The target is the RNA 3'-terminal-phosphate cyclase (ATP) of Pseudomonadota, an enzyme that uses ATP to convert the 3'-phosphate at the end of an RNA into a cyclic phosphate. The chain used here may be only one domain of it.

Target sequence: MIRIDGSFGEGGGQIVRTALALSCITGKSFEIYNIRKGRKKPGLRPQHLTGVRAAKAISGAVVKGDALDSTKLSFSPGKVRGGNIASMYRS

The site centres on a target helix running from Gln14 to Thr26. Its exposed face is largely hydrophobic, with Ala21, Leu22 and Ile25 prominent, while Arg17 adds a positive charge. Strand residues Ile2 to Ile4 and Phe30 border it on one side; Ile58, Ile85, Met88 and Tyr89 border it elsewhere.

The binder is a 77-residue minibinder with four helices. Helices 1, 3 and 4 supply most of the contacts, and helix 2 reaches Tyr89.

Starting binder sequence: NEILVILFGDLPGDKQSKALELFDKMVEKVQKKQKKRKPPSKKERIKDFLKIIIKVMKRMGVSPGSIRVAKQFLKEL

Folding the sequences together gives this model.
Amino acid sequence: MIRIDGSFGEGGGQIVRTALALSCITGKSFEIYNIRKGRKKPGLRPQHLTGVRAAKAISGAVVKGDALDSTKLSFSPGKVRGGNIASMYRS
Amino acid sequence: NEILVILFGDLPGDKQSKALELFDKMVEKVQKKQKKRKPPSKKERIKDFLKIIIKVMKRMGVSPGSIRVAKQFLKEL
């Protein structure tokens, strides 16, 4: 389980997007906390939830904290999904 | 592809297109090298993709927090 401080650096939504994308590619689970803690509207915004739903659909993930304004998110890609994400890049 | 769209979703449309194009070019270079050697393992392909993704993120000016996250995933492989 990879643990991510969502407030590091700019503490923006790109940290969440990066964690989602790379989790799908690697199959590694992550937990992110302090999501956008220093922003005017902290936590997950609608556009971030759209990203979570897309990543869940691609990977079959078990997800916790995928709610508006949540400052914590747990994402565990499914191991029973057909096909390997890396093999999807073969021509 | 859908995963890269998630990754670069905050970029303006023209920069998102540049990021995807740059990624494709770098993948092509890696694949040319692999044709001269034994086929890479699944793990090696994933590592190569992450390294390329980090390079693209840096060139697109993606935040330091996101680069740190990408390096964490690479380390866990």

Every structure and every outcome below is a model's computed opinion of the interface; none is a laboratory measurement. Each candidate is compared with the template, meaning the best design so far, and replaces it only if it is predicted to be better.

The first candidate is G9A/D10S/S66A. In the template, Gly9 hardly meets the target, Asp10 forms a salt bridge with target Arg17, and the Ser66 side chain hydrogen-bonds to the backbone of target Gln14 and Ile15 while resting against Thr18. G9A/D10S/S66A is likely a wash, so the template stays. Ala9 now rests on Arg17, Ser10 hydrogen-bonds to Gln14, and Ala66 touches Gln14. The polar contacts lost may be offset by those gained, but the three effects cannot be separated.

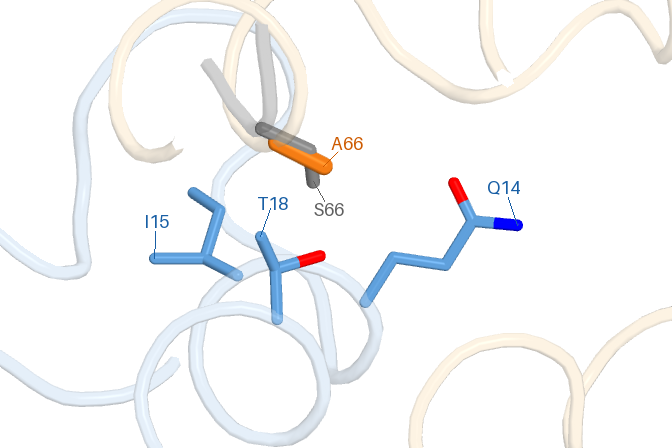
Close-up of S66A, with the old side chain in gray, the new one in orange and target residues Gln14, Ile15 and Thr18 in blue. Each close-up shows one of several predicted models, with close polar atoms joined by dashes; the text follows the consensus of the predictions, so the two can differ.

The next candidate is R45H/S63T. Arg45, on helix 3, sits near target Arg90, a pairing of like charges; Ser63, in the loop before helix 4, touches target Glu10. Under the R45H/S63T variant, interaction with the target is predicted to be essentially unaffected, and the template stays. His45 lies against Tyr89, and Thr63 keeps the contact with Glu10. Easing the repulsion might be expected to help, yet no clear gain is predicted for the pair.

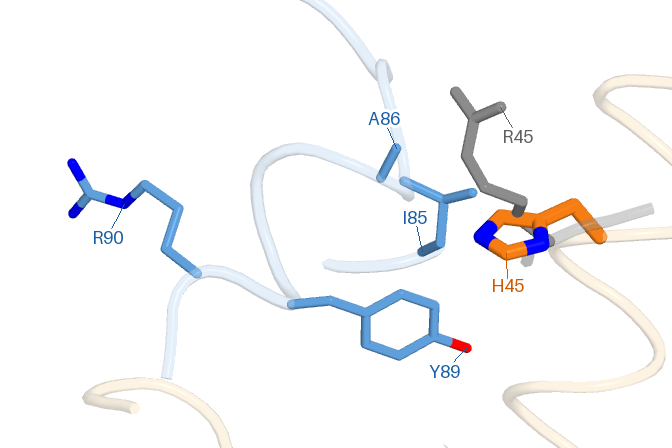
Close-up of R45H, with target residues Ile85, Ala86, Tyr89 and Arg90.

G65A/S66A changes two neighbours at the start of helix 4. Gly65 only grazes target Phe8 and Ile15, and Ser66 again holds its side-chain hydrogen bonds to the backbone of Gln14 and Ile15. With G65A/S66A, binding is predicted to improve, and both mutations enter the template. Ala65 now rests firmly on Phe8 and Ile15, while Ala66 touches Gln14. Ser63 also gains hydrogen bonds to Gln14. The added methyl group at position 65 plausibly suits its hydrophobic neighbours, though the pair is not tested apart.

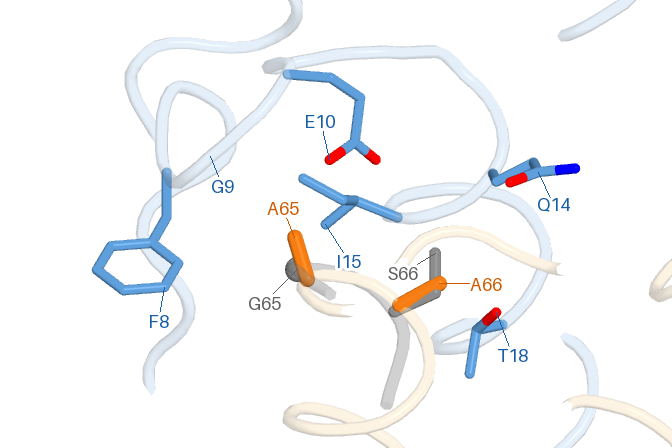
Close-up of G65A and S66A, with target residues Phe8, Gly9, Glu10, Gln14, Ile15 and Thr18.

L50I/M60A pairs a helix 3 contact residue with one that has no steady contact. Leu50 lies against target Ile25 and Thr26; Met60 is the one without a partner. Note: L50I/M60A is expected to strengthen the complex with the target, and both mutations are carried forward. Ile50 shifts to Leu22, and Ala60 still touches nothing. Position 50 remains aliphatic in a hydrophobic setting, but the contacts do not show why the pair is better.

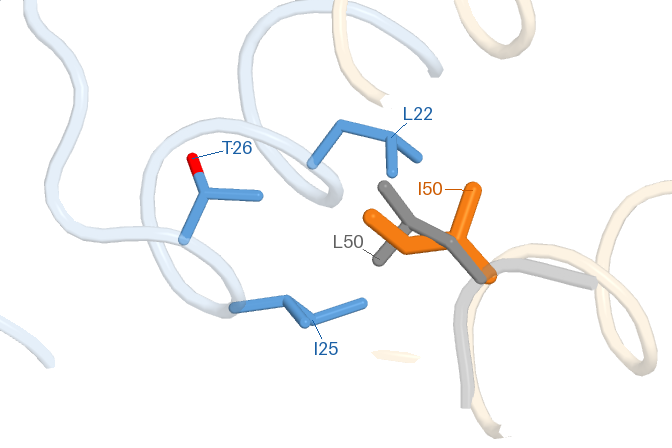
Close-up of L50I, with target residues Leu22, Ile25 and Thr26.

F49I stands alone, so its effect can be read directly. Phe49, on helix 3, has its ring against target Tyr89. As a result of F49I, affinity toward the target is predicted to be gained, and the mutation joins the template. Ile49 touches Ile25, Met88 and Tyr89, and binder Phe23 also comes to rest on Met88. A compact aliphatic side chain probably fits this mixed hydrophobic patch better than the larger ring.

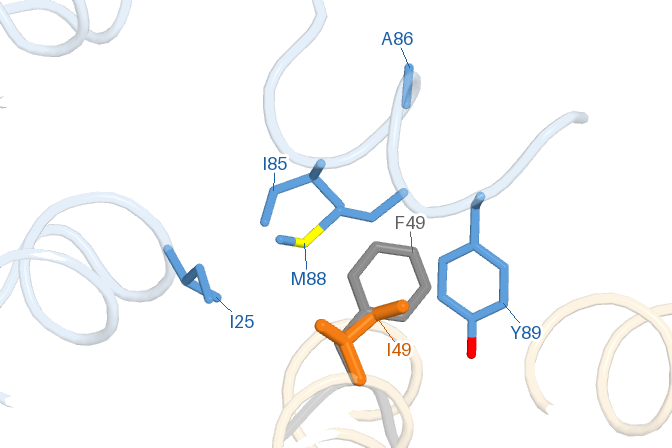
Close-up of F49I, with target residues Ile25, Ile85, Ala86, Met88 and Tyr89.

D10S/Q72R alters two polar positions. Asp10 now lies against target Gln14 and Arg17, and Gln72, on helix 4, rests on Ile2 while its side chain hydrogen-bonds to the backbone of Arg3. Of the two, the template and the D10S/Q72R variant, the better binder of the target is predicted to be neither, and the template stays. Ser10 hydrogen-bonds to Gln14 and still touches Arg17; Arg72 keeps both of Gln72's interactions. This preservation of contacts is consistent with the result.

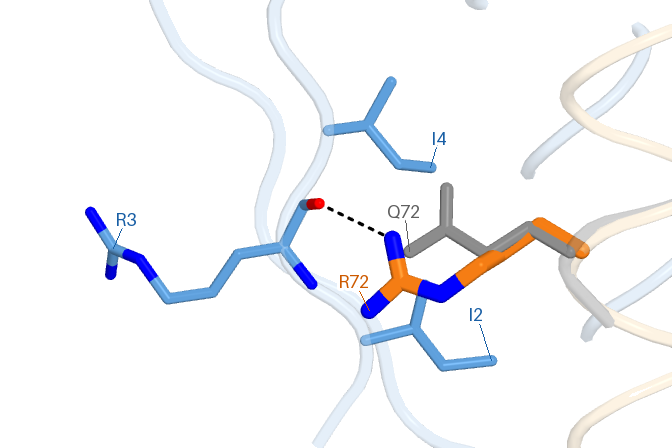
Close-up of Q72R, with target residues Ile2, Arg3 and Ile4.

I6W/Q34S enlarges one side chain and shortens another. Ile6, on helix 1, rests on target Ala54 and Ala55, and its backbone hydrogen-bonds to Arg17. Gln34, on helix 2, hydrogen-bonds to Tyr89. I6W/Q34S is likely a setback, and neither mutation is kept. Trp6 retains the backbone bond but spreads over Arg17, Leu20, Gln47, His48 and Gly51, while Ser34 has no steady contact. Nearby, binder Ile3 loses Cys24 and Ile58. The bulk of tryptophan may disturb helix 1, though the loss at position 34 could also contribute.

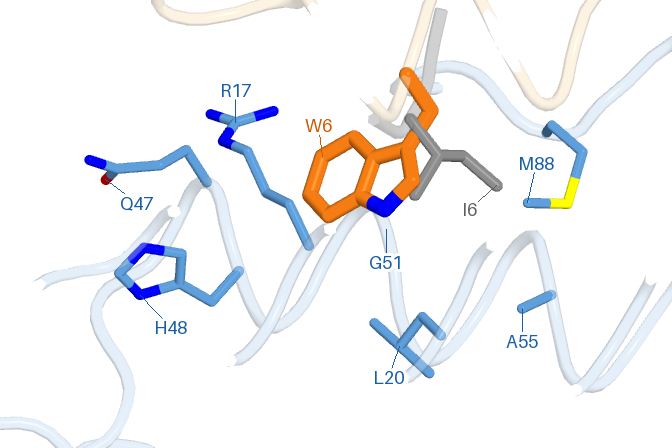
Close-up of I6W, with target residues Arg17, Leu20, Gln47, His48, Gly51, Ala55 and Met88.

G9R/Q31N/I49V touches three regions. Gly9 scarcely meets target Arg17, Gln31 on helix 2 lies against Tyr89, and Ile49 covers Ile25, Met88 and Tyr89. Under the G9R/Q31N/I49V variant, interaction with the target is predicted to be disfavoured, and the template stands. Arg9 places a second positive charge near Arg17. The Asn31 side chain gains a hydrogen bond to the backbone of Arg90, but Val49 keeps only Tyr89. Like charges and lost hydrophobic contact are both plausible causes, and the trio does not separate them.

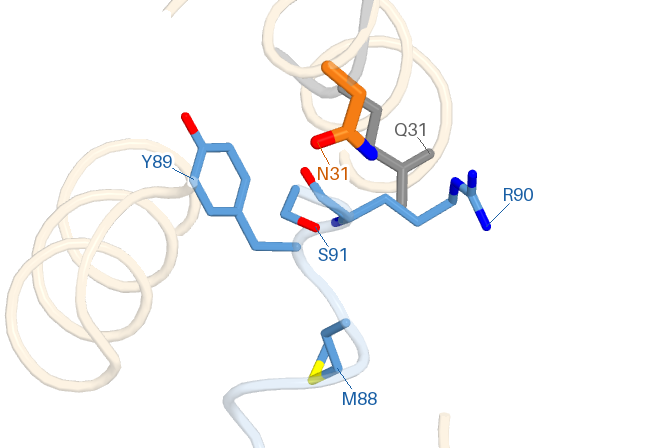
Close-up of Q31N, with target residues Met88, Tyr89, Arg90 and Ser91.

L7K is a single mutation on helix 1, where Leu7 lies against target Ala21. With L7K, binding is predicted to weaken greatly, and the template is unchanged. Lys7 hardly touches Arg17, the modelled pose shifts, and binder Ile3 loses Ala21, Cys24 and Ile25. The likely reason is that a charged side chain is poorly suited to a hydrophobic position.

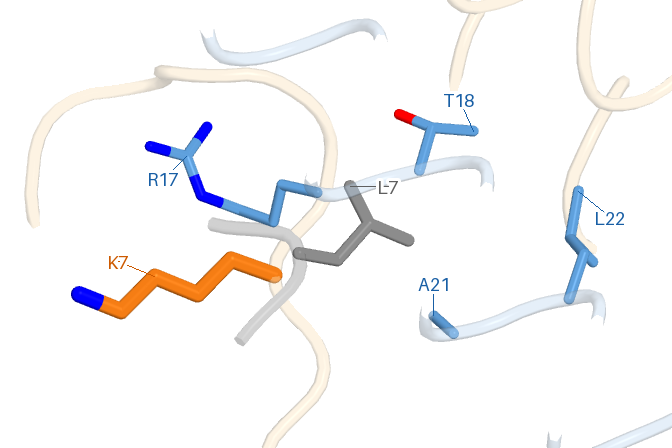
Close-up of L7K, with target residues Arg17, Thr18, Ala21 and Leu22.

L11S/A70M changes a loop residue and a helix 4 residue. Leu11 makes only slight contact with target Gln14; Ala70 rests on Leu22. Note: L11S/A70M is expected to weaken the complex with the target severely, and both mutations are dropped. Ser11 has no steady contact, whereas Met70 reaches Thr18 as well as Leu22. Binder Met57 moves from Thr18 to Gln14, so the longer methionine may crowd its surroundings. Even so, the contacts do not account for so large a loss.

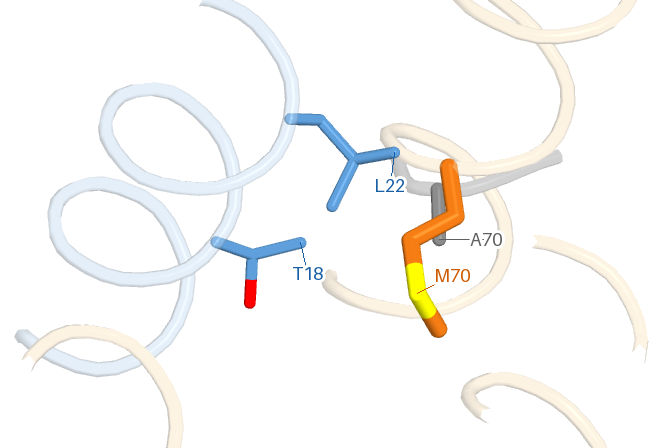
Close-up of A70M, with target residues Thr18 and Leu22.

Q31R returns to helix 2, this time alone. Gln31 lies against target Tyr89. As a result of Q31R, affinity toward the target is predicted to be neither gained nor lost to any clear degree, and the template stays. Arg31 still rests on Tyr89, and its side chain hydrogen-bonds to that residue's backbone. Both side chains are long and polar, which may explain why they serve about equally.

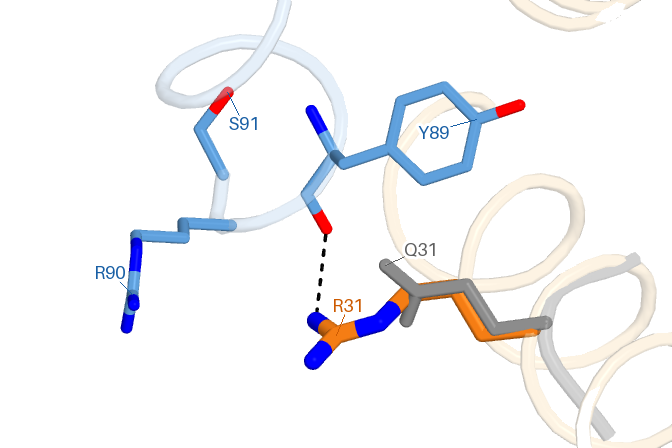
Close-up of Q31R, with target residues Tyr89, Arg90 and Ser91.

I6E/D10W changes two positions seen before. Ile6 rests on target Ala54 and Ala55 with a backbone hydrogen bond to Arg17, and Asp10 lies against Gln14 and Arg17. Of the two, the template and the I6E/D10W variant, the better binder of the target is predicted to be the template, by a wide margin. Glu6 touches only Gly51 and loses the backbone bond; Trp10 meets the same two residues as Asp10. A charge facing the alanines is a plausible cause, but the mutations are not separated.

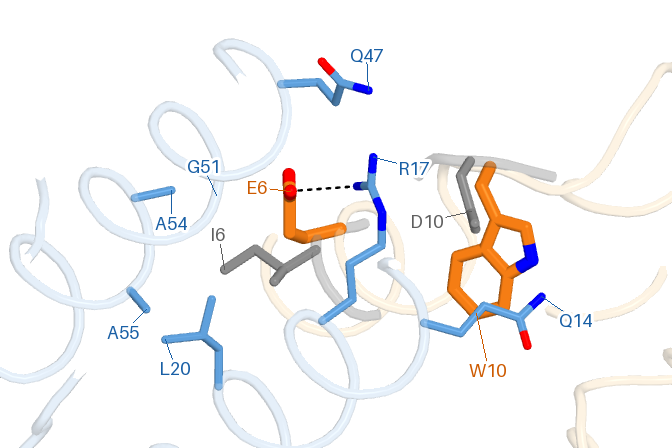
Close-up of I6E and D10W, with target residues Gln14, Arg17, Leu20, Gln47, Gly51, Ala54 and Ala55.

L11V trims the loop residue that makes slight contact with target Gln14. L11V is likely a wash, and the template keeps leucine. Val11 has no steady contact, but there was little to lose, and the side chain remains hydrophobic.

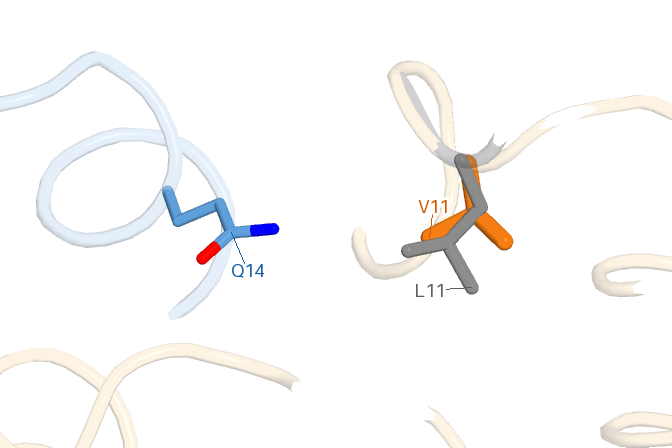
Close-up of L11V, with target residue Gln14.

F23Y/E28Q/I50E spans helices 2 and 3. Phe23 lies against target Met88, Glu28 has no steady contact, and Ile50 rests on Leu22. Under the F23Y/E28Q/I50E variant, interaction with the target is predicted to be strongly disfavoured, and the template stands. Tyr23 keeps Met88 and adds a side-chain hydrogen bond to its backbone, and Gln28 remains without a partner. Glu50 loses Leu22 altogether. A charge in that hydrophobic setting is the likeliest culprit, though the trio leaves this unproven.

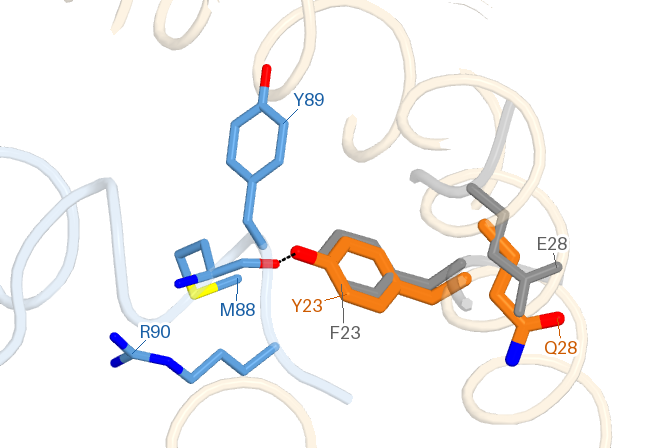
Close-up of F23Y and E28Q, with target residues Met88, Tyr89 and Arg90.

F73Y adds a hydroxyl group to a central helix 4 residue. Phe73 touches target Ile2, Ala19, Leu22, Ser23, Lys28 and Phe30. With F73Y, binding is predicted to hold roughly steady, and phenylalanine stays. Tyr73 keeps the first four contacts, exchanges Lys28 and Phe30 for Thr26, and forms a side-chain hydrogen bond to the backbone of Ala19. The new polar bond may compensate for the contacts given up.

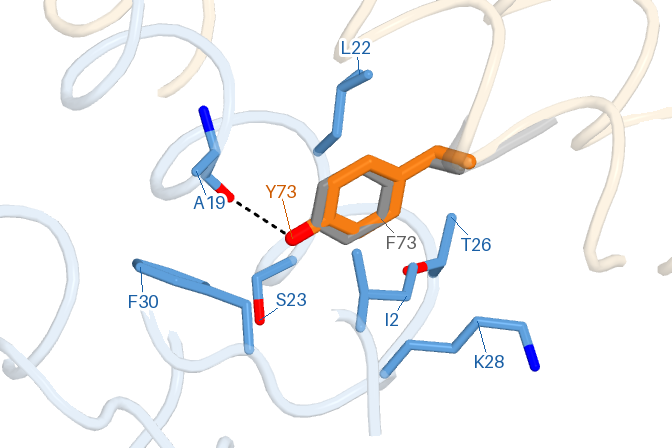
Close-up of F73Y, with target residues Ile2, Ala19, Leu22, Ser23, Thr26, Lys28 and Phe30.

N1S/R45M/V62M changes the first residue, helix 3 and the loop before helix 4. Asn1 rests on target Met88, Arg45 lies against Tyr89 and bonds to it through its backbone, and Val62 touches Gln14. Note: N1S/R45M/V62M is expected to strengthen the complex with the target, and all three mutations enter the template. Ser1 hardly meets Met88, Met45 touches both Ile85 and Tyr89, and Met62 keeps Gln14. An uncharged, flexible side chain at position 45 plausibly suits Ile85, but the gain belongs to the trio.

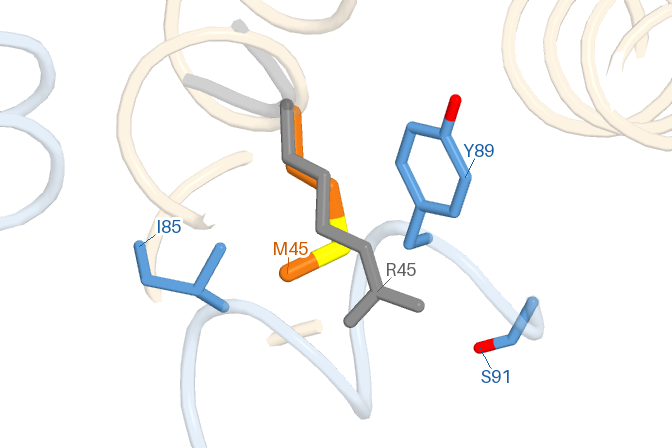
Close-up of R45M, with target residues Ile85, Tyr89 and Ser91.

Q31R/R68N/Q72M changes three polar residues. The Gln31 side chain now hydrogen-bonds to the backbone of target Tyr89, Arg68 lies against Phe8, and Gln72 rests on Ile2 with its side chain bonded to the backbone of Arg3. As a result of Q31R/R68N/Q72M, affinity toward the target is predicted to be neither clearly gained nor lost, and the template stays. Arg31 touches Tyr89 and Arg90, Asn68 has no steady contact, and Met72 only grazes the strand. Binder Gln34 gains a hydrogen bond to Tyr89, which may partly compensate.

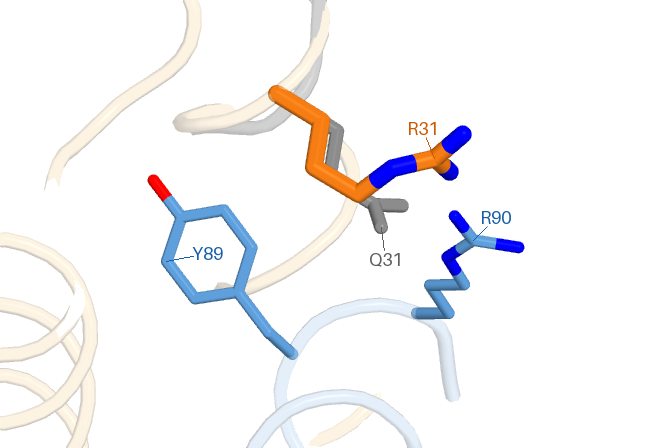
Close-up of Q31R, with target residues Tyr89 and Arg90.

E21K/D24A sits on helix 2. Glu21 has no steady contact, and Asp24 touches target Ser91. Of the two, the template and the E21K/D24A variant, the better binder of the target is predicted to be neither, so the template stays. Lys21 also lacks a partner, and Ala24 hardly meets Ser91. These positions lie at the margin of the site, which fits the small effect.

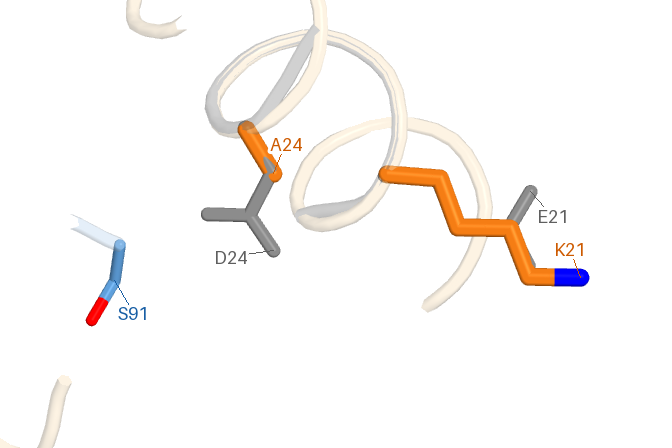
Close-up of E21K and D24A, with target residue Ser91.

The overall best is therefore the template carrying N1S, F49I, L50I, M60A, V62M, R45M, G65A and S66A. It is predicted to be far better than the starting design, with a confidently modelled interface.

Final binder sequence: SEILVILFGDLPGDKQSKALELFDKMVEKVQKKQKKRKPPSKKEMIKDIIKIIIKVMKRAGMSPAAIRVAKQFLKEL

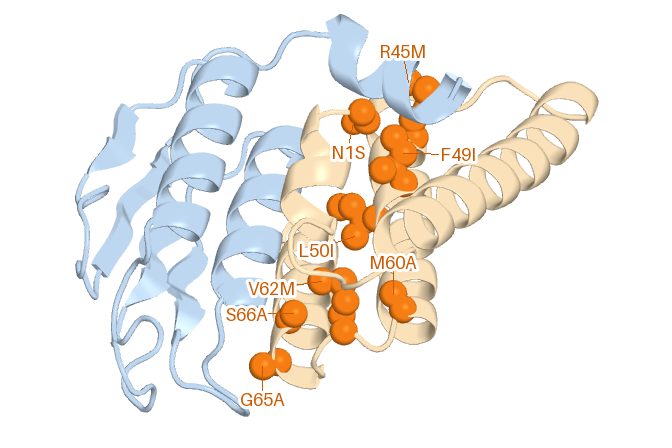
The whole final complex, with the target in pale blue, the binder in pale orange and the side chains that differ from the start as orange spheres.

Taken together, the predictions favor a binder that presents a hydrophobic face to this target and keeps charge away from its centre. The firmest lessons come from single mutations. Position 7 needs a hydrophobic side chain against Ala21, since lysine there is predicted to be very harmful. Position 49 favors isoleucine over phenylalanine beside Ile25, Met88 and Tyr89. Position 73 accepts either phenylalanine or tyrosine, position 31 glutamine or arginine, and position 11 leucine or valine.

Other lessons rest on combinations and remain tentative. Isoleucine looks suitable at position 6, because the candidates with tryptophan or glutamate there both fare worse. At position 50, isoleucine belongs to an improving pair and glutamate to a badly failing trio. Alanines at 65 and 66, and methionines at 45 and 62, also arrive in improving groups. Small alanine is the safer choice at 70. Position 72 appears tolerant, as arginine and methionine each appear in candidates predicted to match the template.

What to avoid, then, is a charged side chain facing the hydrophobic helix, and probably extra positive charge beside Arg17 or oversized residues where helix 1 meets the alanines. A new hydrogen bond is no guarantee of a gain: several candidates add one and are predicted to be no better.